A minibinder against a Legionella DUF4189 domain-containing protein

The starting design was a 94-residue helical minibinder that lay with its second and third helices against a DUF4189 domain-containing protein from Legionella. All structures and binding effects described here were model predictions, and experiments might show something different.

Target sequence: MKNKLITIAFCSIFLLSQTTLSAELSDSNYWKCTSYDADNKSWTAHSDYQITSINKAFDACKKQSRVPTTCKTSKEDCEAIVNGMTTRAMWRCLALDLAAVPWFSNIYDKASDAAMGAKAYCQANSALPETCYVYLFTCRNLNVRNF

Starting binder: ESAYERAARSLLRLASYLREAHRNGELTFEEMKAVMRPELNQIAREAIKILDSDPDNEDVYDVLDLVITLAEILNSDDERVFDIIIEILEEVLS

Modelled complex:
């Protein structure tokens, strides 16, 4: 009797832990913002809303920084997290040469940097560098996004 | 008007014309894409050429960012992408 009650209580504790974990995992859509001071120290905050996350990160910086008057946070210091994954743009483009050899850029947060990076990579490594061109429709944002 | 605004205005005229022609049964969706894709690619080629000789030209970087974004949207088979493209271009020009 006591051993069965202990087993039931242990299973109930695991069910509560699993429920709590599921709730925490399902709350995976938020804004992550970072505030910086002049000493290059950083403070990160999370919230359901961008402006709230900015204000929380800024308040943390103002509270803890040695130089609180230098605290700053802007929209550029934020990223949206959707389903636990960053939505920061991750652009990659492809350049081709006359031999149709593909030259992939590094990943950039700006599409234009990916295009220029692909061309530069092709020009540095192709046997026919003067024939390098970016085919626009090979550019992809490798991060998931909604229209 | 900047090069960015000129490019956006030119693309808005084209996209609006194509959408109206499609609504009138004059073009299929694939024909619309076949007109739009070369135009986007030509603007990107010109932008990249300018940036090769003027790598600090932020207005031309903005043009290139715009056309790459529109090109990725246009890769979809969803006919609604022309409404999205027009909305983006109208926002750029507002």
């Amino acid at each position: 009797m006591k051993n069965k009650l202990i087993t039931i209580a242990f299973c109930s504790i695991f069910l509560l832990s699993q429920t709590t974990l599921s709730a925490e995992l399902s709350d995976s859509n938020y804004w992550k913002c970072t505030s910086y001071d002049a000493d290059n120290k950083s403070w990160t905050a999370h919230s359901d809303y961008q402006i709230t996350s900015i204000n929380k990160a800024f308040d943390a910086c103002k509270k803890q920084s040695r130089v609180p008057t230098t605290c700053k946070t802007s929209k550029e210091d934020c990223e949206a997290i959707v389903n636990g994954m960053t939505t920061r743009a991750m652009w990659r483009c492809l350049a081709l040469d006359l031999a149709a050899v593909p030259w992939f850029s590094n990943i950039y947060d700006k599409a234009s940097d990916a295009a220029m990076g692909a061309k530069a990579y092709c020009q540095a490594n192709s046997a026919l560098p003067e024939t390098c061109y970016v085919y626009l429709f090979t550019c992809r944002n490798l991060n998931v996004r909604n229209f | 008007e900047s090069a960015y605004e000129r490019a956006a205005r030119s693309l808005l005229r084209l996209a609006s014309y194509l959408r109206e022609a499609h609504r009138n049964g004059e073009l299929t969706f694939e024909e619309m894409k076949a007109v739009m894709r070369p135009e986007l690619n030509q603007i990107a080629r010109e932008a990249i050429k300018i940036l090769d000789s003027d790598p600090d030209n932020e207005d031309v970087y903005d043009v290139l960012d715009l056309v790459i974004t529109l090109a990725e949207i246009l890769n979809s088979d969803d006919e609604r992408v022309f409404d999205i493209i027009i909305e983006i271009l109208e926002e750029v020009l507002s």

Along binder helix 2, R37, L40 and A44 covered the target's hydrophobic L136–F137 pair, I48 and L51 rested against target M116, and D52 formed a salt bridge with target K119. On helix 3, Y61, L64 and D65 gathered around target S112, while I68, A71 and E72 spanned the surface around target W91, L136 and R140. Each round made one or more replacements in the parent sequence, meaning the best design up to that point.

Round 1. Y61T with E72L ranked lower than the parent sequence. The tyrosine had leaned on target S112, whereas the smaller threonine only grazed K110 and S112. Further along helix 3, leucine kept the glutamate's contact with target W91 but lost R140 and the hydrogen bond to the N141 backbone, which a hydrocarbon side chain cannot make. Either replacement could have been responsible.

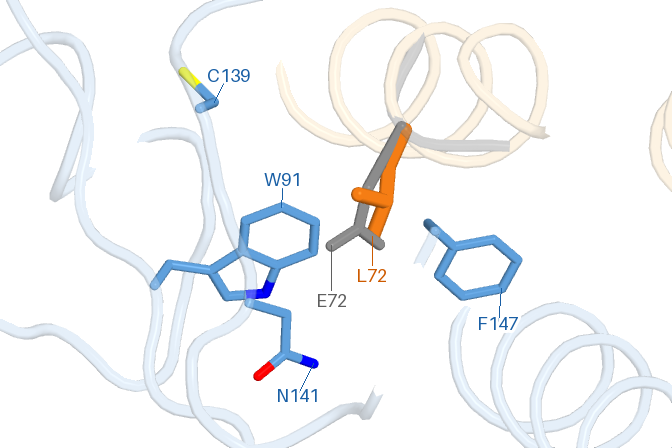
E72L beside target W91, C139, N141 and F147, with the old side chain gray, the new one orange and target residues blue. Throughout, dashed lines are the polar contacts of just the one model drawn; the discussion ignores those that don't recur across predictions.

Round 2. A44K and E72Q together ranked far lower, and the binder could not be placed reliably on the target. A44 had sat against target L136, where a long, charged lysine probably fitted poorly. The glutamine also removed a negative charge beside target R140, and the two effects were not separated.

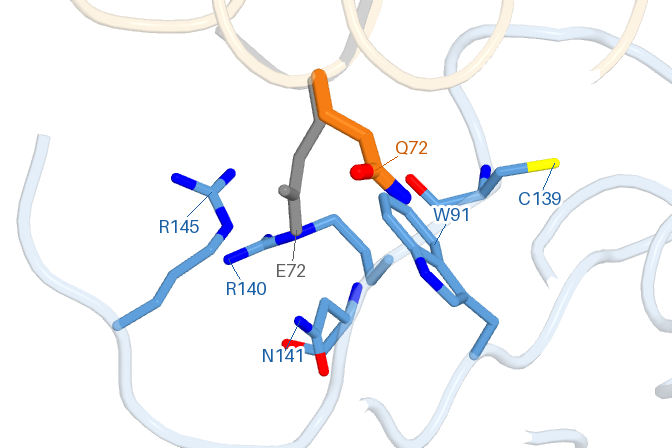
E72Q overlaid on the parent's pose, near target W91, C139, R140, N141 and R145.

Round 3. Y61R ranked higher and was carried forward. Where tyrosine had simply rested against target S112, arginine hydrogen-bonded to it and formed a salt bridge with D113. A long, positively charged donor apparently suited this polar, acidic spot. Elsewhere, binder N75 gained a hydrogen bond to the backbone of target F137, and binder D65 lost its packing against S112.

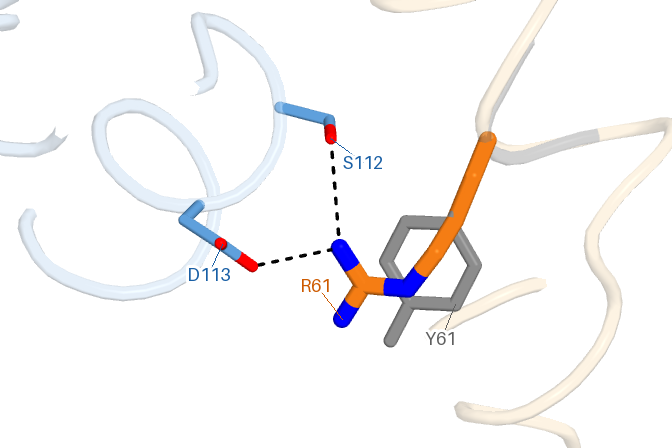
Y61R with target S112 and D113.

Round 4. With I48K, the design ranked far lower and had no dependable bound position. The isoleucine on helix 2 had nestled among target M116, K119 and V134. Lysine likely paid for bringing a charge into largely nonpolar packing, next to another lysine.

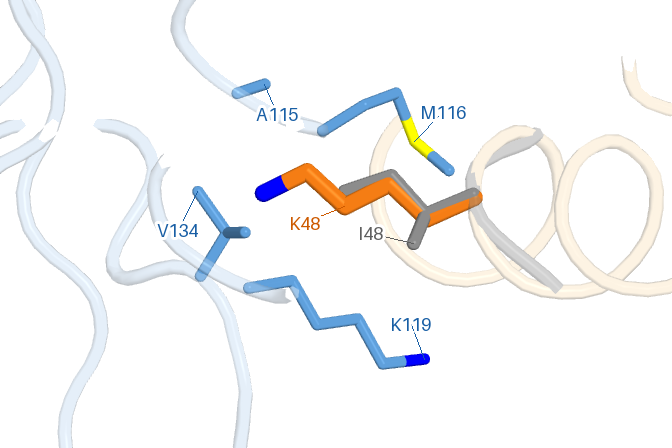
I48K overlaid on the parent's pose, among target A115, M116, K119 and V134.

Round 5. The pair I48D and I88A ranked lower. Aspartate formed a salt bridge with target K119 but gave up M116 and V134. Position 88 on helix 4, previously without a steady partner, now brushed target L5 and A9. The binder shifted, picking up target K2 while losing the hydrogen bonds from its own R61 and N75. The new charge pairs seemingly did not make up for these losses.

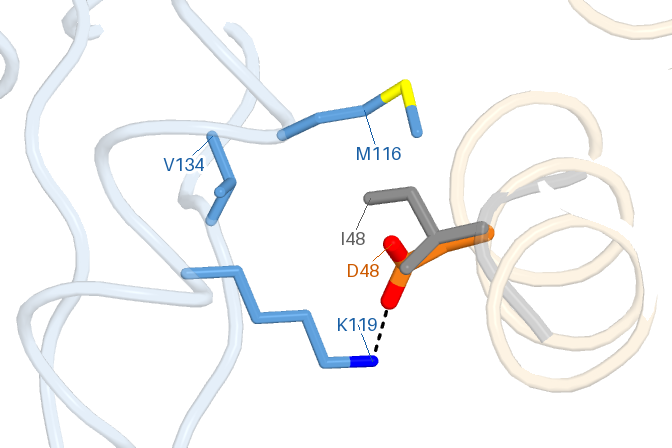
I48D with target M116, K119 and V134.

Round 6. Combining T69V and A71K on helix 3 ranked far lower, leaving the binding geometry uncertain. T69 had only skimmed target W91, but A71 had fitted against L136 and F137. A bulky, charged residue on that hydrophobic pair was the likelier cause, though it was not tested alone.

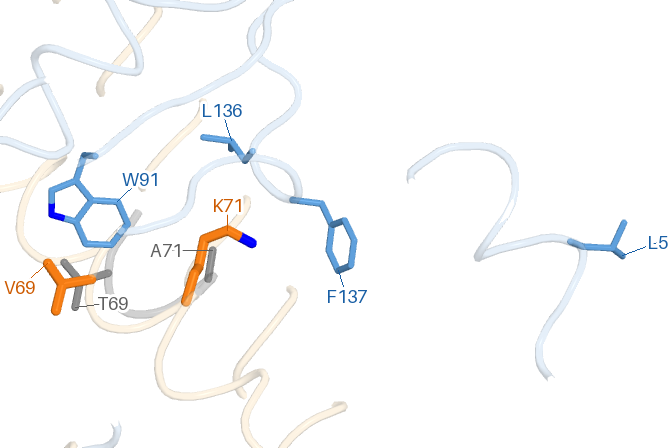
A71K and T69V with target L5, W91, L136 and F137.

Round 7. R45Q with I68A ranked higher, and both joined R61 in the parent sequence. R45 had made no lasting contact, whereas glutamine lay against target Y133 and hydrogen-bonded to the V134 backbone. Alanine at 68 kept target W91 but let go of A111, L136 and C139. The binder shifted, and its N41 gained contact with target Y135 and hydrogen bonds to Y133 and the L136 backbone, while I48 lost target V134 and N75 lost its bond to F137. The smaller side chain may have let helix 2 settle along this stretch, but neither replacement could be credited alone.

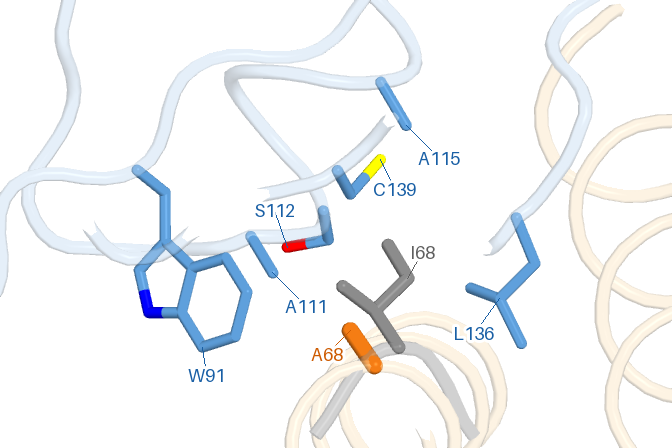
I68A surrounded by target W91, A111, S112, A115, L136 and C139.

Round 8. The variant carrying R61Q and D65A ranked far lower. Glutamine still touched target S112, but without the arginine's hydrogen bond or its salt bridge to D113. Alanine lost the aspartate's hydrogen bonds to target S112 and the A111–S112 backbone. Together they dismantled what appeared to be the polar anchor of helix 3.

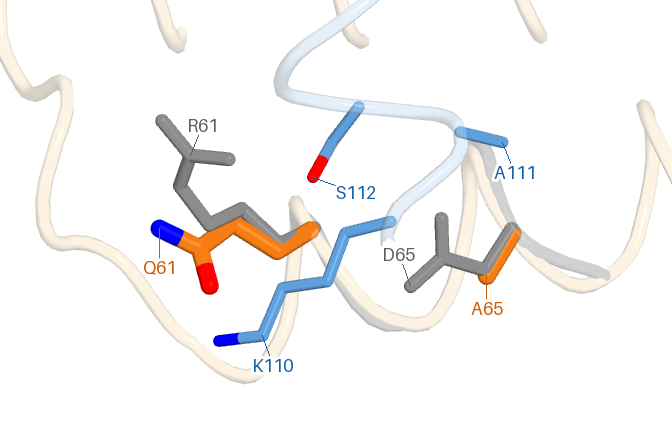
R61Q and D65A beside target K110, A111 and S112.

Round 9. D52Q plus V67N ranked far lower. Glutamine stayed against target K119, touched M116 and hydrogen-bonded to Q123, but being neutral it could not keep the salt bridge. On helix 3, polar asparagine hardly reached target L136, which valine had covered. The binder moved, and its E72 left target W91. Lost charge pairing and lost hydrophobic contact may both have contributed.

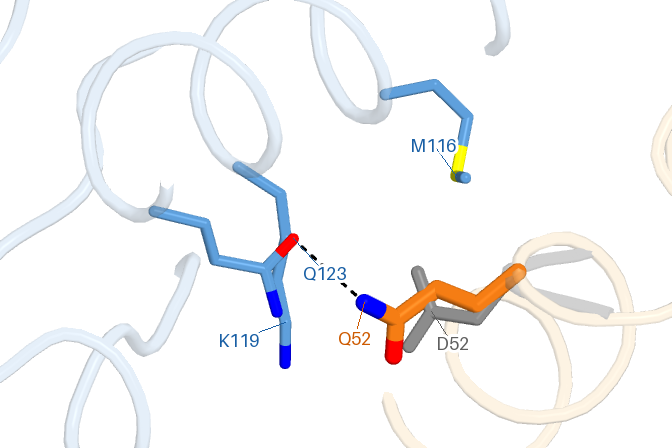
D52Q with target M116, K119 and Q123.

Round 10. On its own, I48E ranked far lower, and no trustworthy complex emerged. Isoleucine had lain against target M116 and K119. Glutamate could in principle have paired with that lysine, but charges of both signs had now fared badly here, suggesting that nonpolar packing was what mattered.

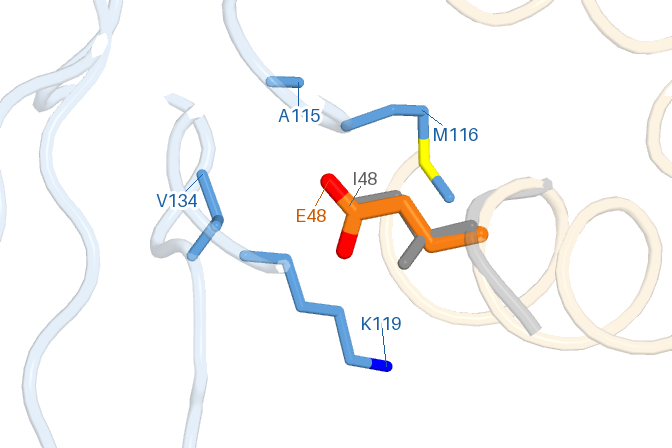
I48E overlaid on the parent's pose, among target A115, M116, K119 and V134.

Round 11. Q45N ranked lower. The amide, now one methylene shorter, lost target Y133 and the hydrogen bond to the V134 backbone, although binder I48 regained contact with V134. This isolated position 45 and suggested that the reach of glutamine was useful in itself.

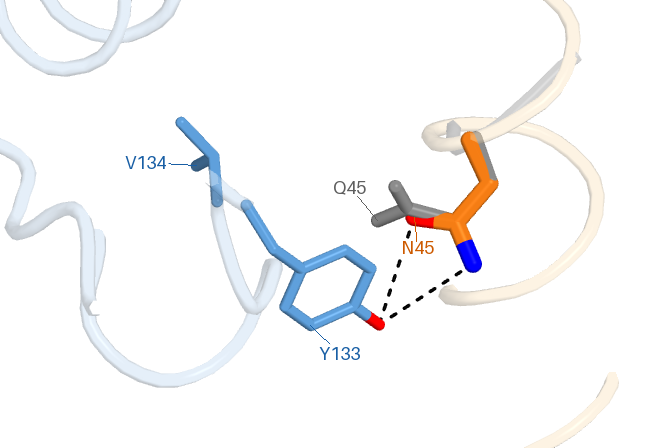
Q45N next to target Y133 and V134.

Round 12. The single replacement D65S ranked lower. Serine held on to the backbone of target S112 but lost the bonds to that residue's side chain and the A111 backbone, and the binder shifted. A carboxylate is well suited to the free backbone NH groups at the start of a helix, and a short hydroxyl probably filled that role only in part.

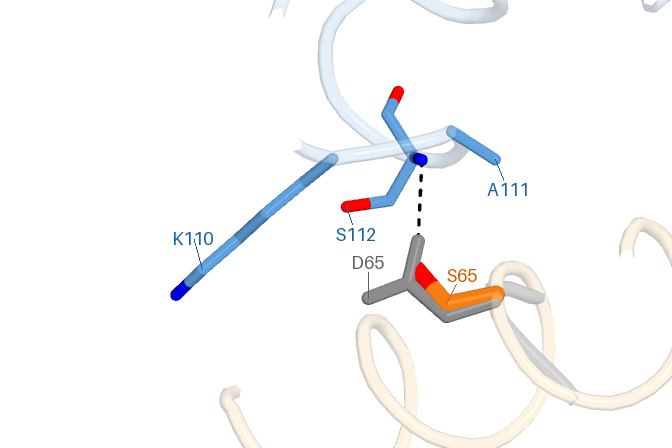
D65S beside target K110, A111 and S112.

Round 13. With A68I and A71P, the design ranked far lower. Isoleucine recovered target A111, L136 and C139, proline kept the alanine's contacts with L136 and F137, and binder E72 bonded to the target N141 backbone again. However, binder L40, R61 and V67 lost their packing against target F137, S112 and L136, respectively. Proline may have distorted helix 3, or the restored bulk may have disturbed the fit.

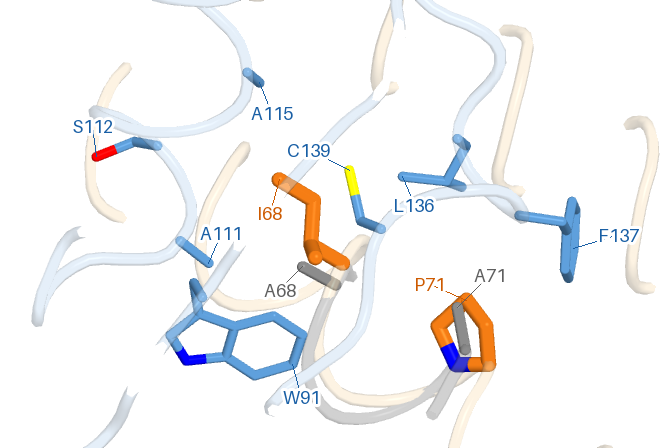
A68I and A71P with target W91, A111, S112, A115, L136, F137 and C139.

Round 14. V67W and A71Y together ranked far lower, with no convincing placement of the binder. Valine and alanine had sat a helical turn apart against target L136, with alanine also meeting F137. There was probably too little room between the surfaces for both aromatic rings.

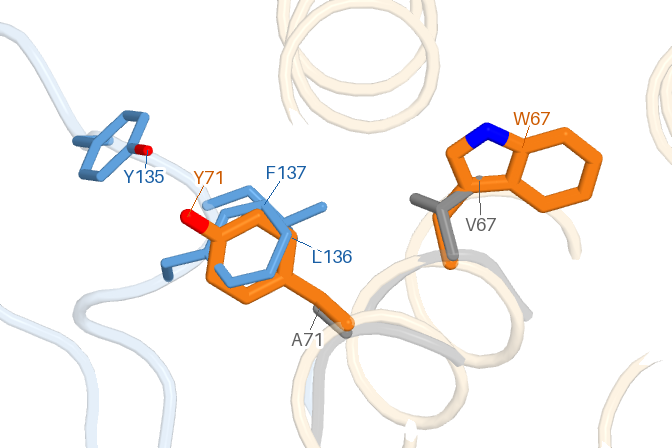
A71Y and V67W overlaid on the parent's pose, near target Y135, L136 and F137.

Round 15. E72D with L74Q ranked about level with the parent sequence, which was retained. Aspartate preserved the contact with target W91 and the salt bridge to R140. Glutamine largely withdrew from target F137, where leucine had rested, while binder N75 picked up R140. This end of helix 3 seemed fairly tolerant, at least with the acidic group in place.

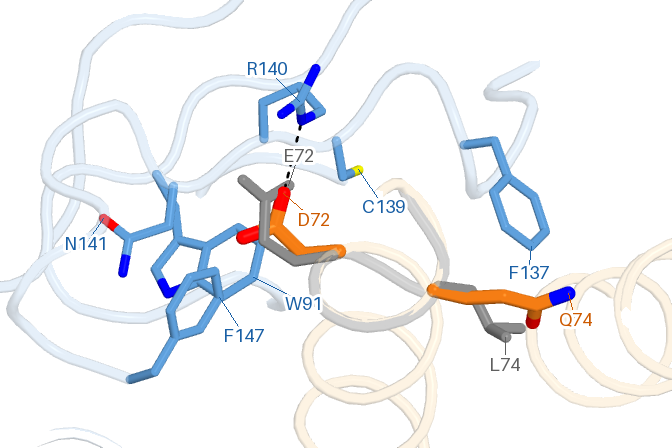
E72D and L74Q with target W91, F137, C139, R140, N141 and F147.

Round 16. N41E ranked far lower. Glutamate on helix 2 kept the contacts with target Y135 and L136, including the backbone hydrogen bond, but lost the bond to Y133. Binder E72 and L74 also lost their packing against target R140 and F137. These modest changes did not fully explain so large a drop, and partly burying a charge may have added to it.

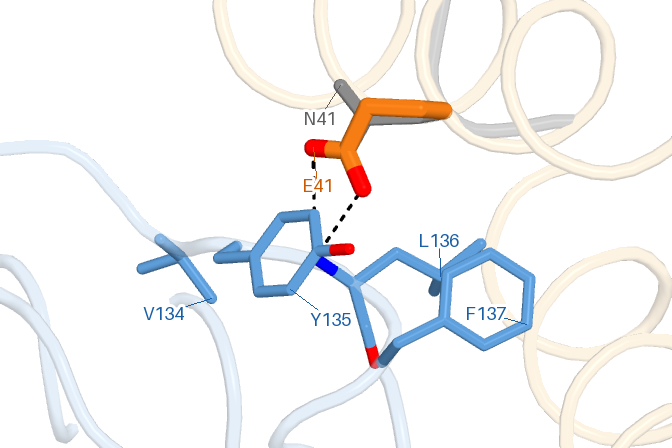
N41E alongside target V134, Y135, L136 and F137.

Round 17. Pairing D65Q with A71L ranked far lower, and the bound arrangement became unclear. D65 had hydrogen-bonded to target A111 and S112, and A71 had lain close against L136 and F137. Leucine matched that patch in chemistry but may have been too large, while glutamine removed the carboxylate from the anchor. Either might have been enough.

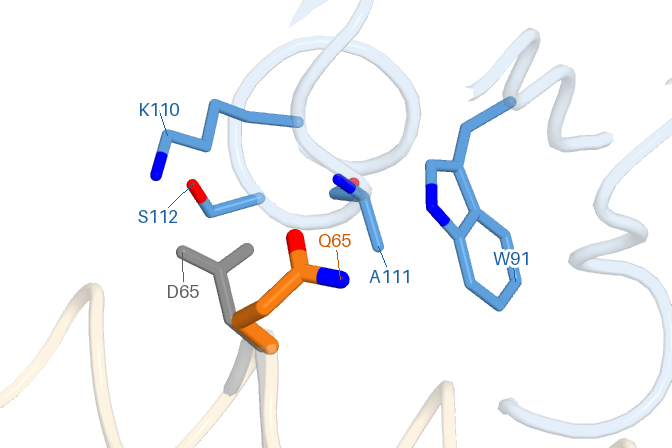
D65Q overlaid on the parent's pose, near target W91, K110, A111 and S112.

Round 18. L64F with D65Y ranked lower. Phenylalanine extended the leucine's contact with target S112 to A111, A115, L136 and C139. Tyrosine exchanged the aspartate's hydrogen bonds for one to the target L5 backbone, and rested against L5 and W91. The binder shifted, taking I48 away from target M116 and K119. The added aromatic packing apparently did not repay what was lost.

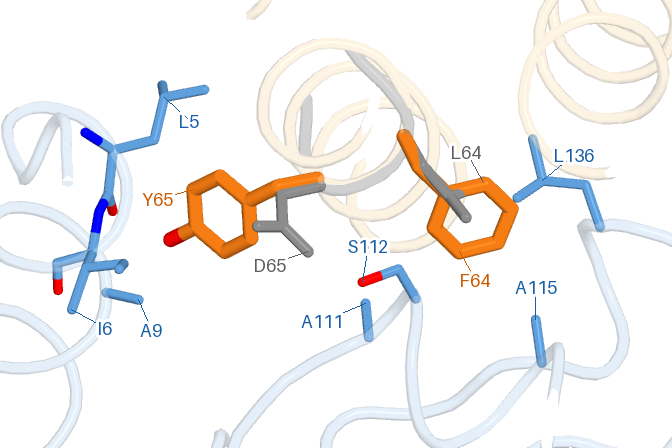
D65Y and L64F with target L5, I6, A9, A111, S112, A115 and L136.

The best design overall came from round 7 and carried Y61R, R45Q and I68A. It ranked far higher than the starting design, and its interface was predicted with confidence.

Final binder: ESAYERAARSLLRLASYLREAHRNGELTFEEMKAVMRPELNQIAQEAIKILDSDPDNEDVRDVLDLVATLAEILNSDDERVFDIIIEILEEVLS

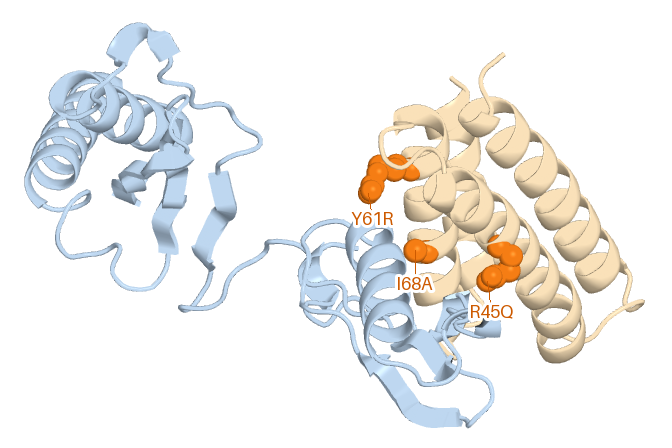
The whole final complex, with the target pale blue, the binder pale orange and the side chains of R45Q, Y61R and I68A as orange spheres.

The predictions favored a close hydrophobic fit over target L136 and F137, bordered by well-placed polar groups. On binder helix 2, that meant asparagine at 41 and the longer glutamine at 45 along target Y133–L136, and nonpolar isoleucine at 48 against M116 and K119. On helix 3, it meant arginine at 61 for target D113 and aspartate at 65 for the A111–S112 backbone. Less directly, paired replacements supported alanine at binder positions 44, 68 and 71, a compact hydrophobic residue at 67, and acids at 52 and 72 facing target K119 and R140.

The predictions disfavored a charge of either sign at binder position 48, glutamate at 41, a shorter amide at 45 and loss of the carboxylate at 65. Every pair that put a larger residue or proline at 71 also ranked far lower, which argued for keeping that side chain small.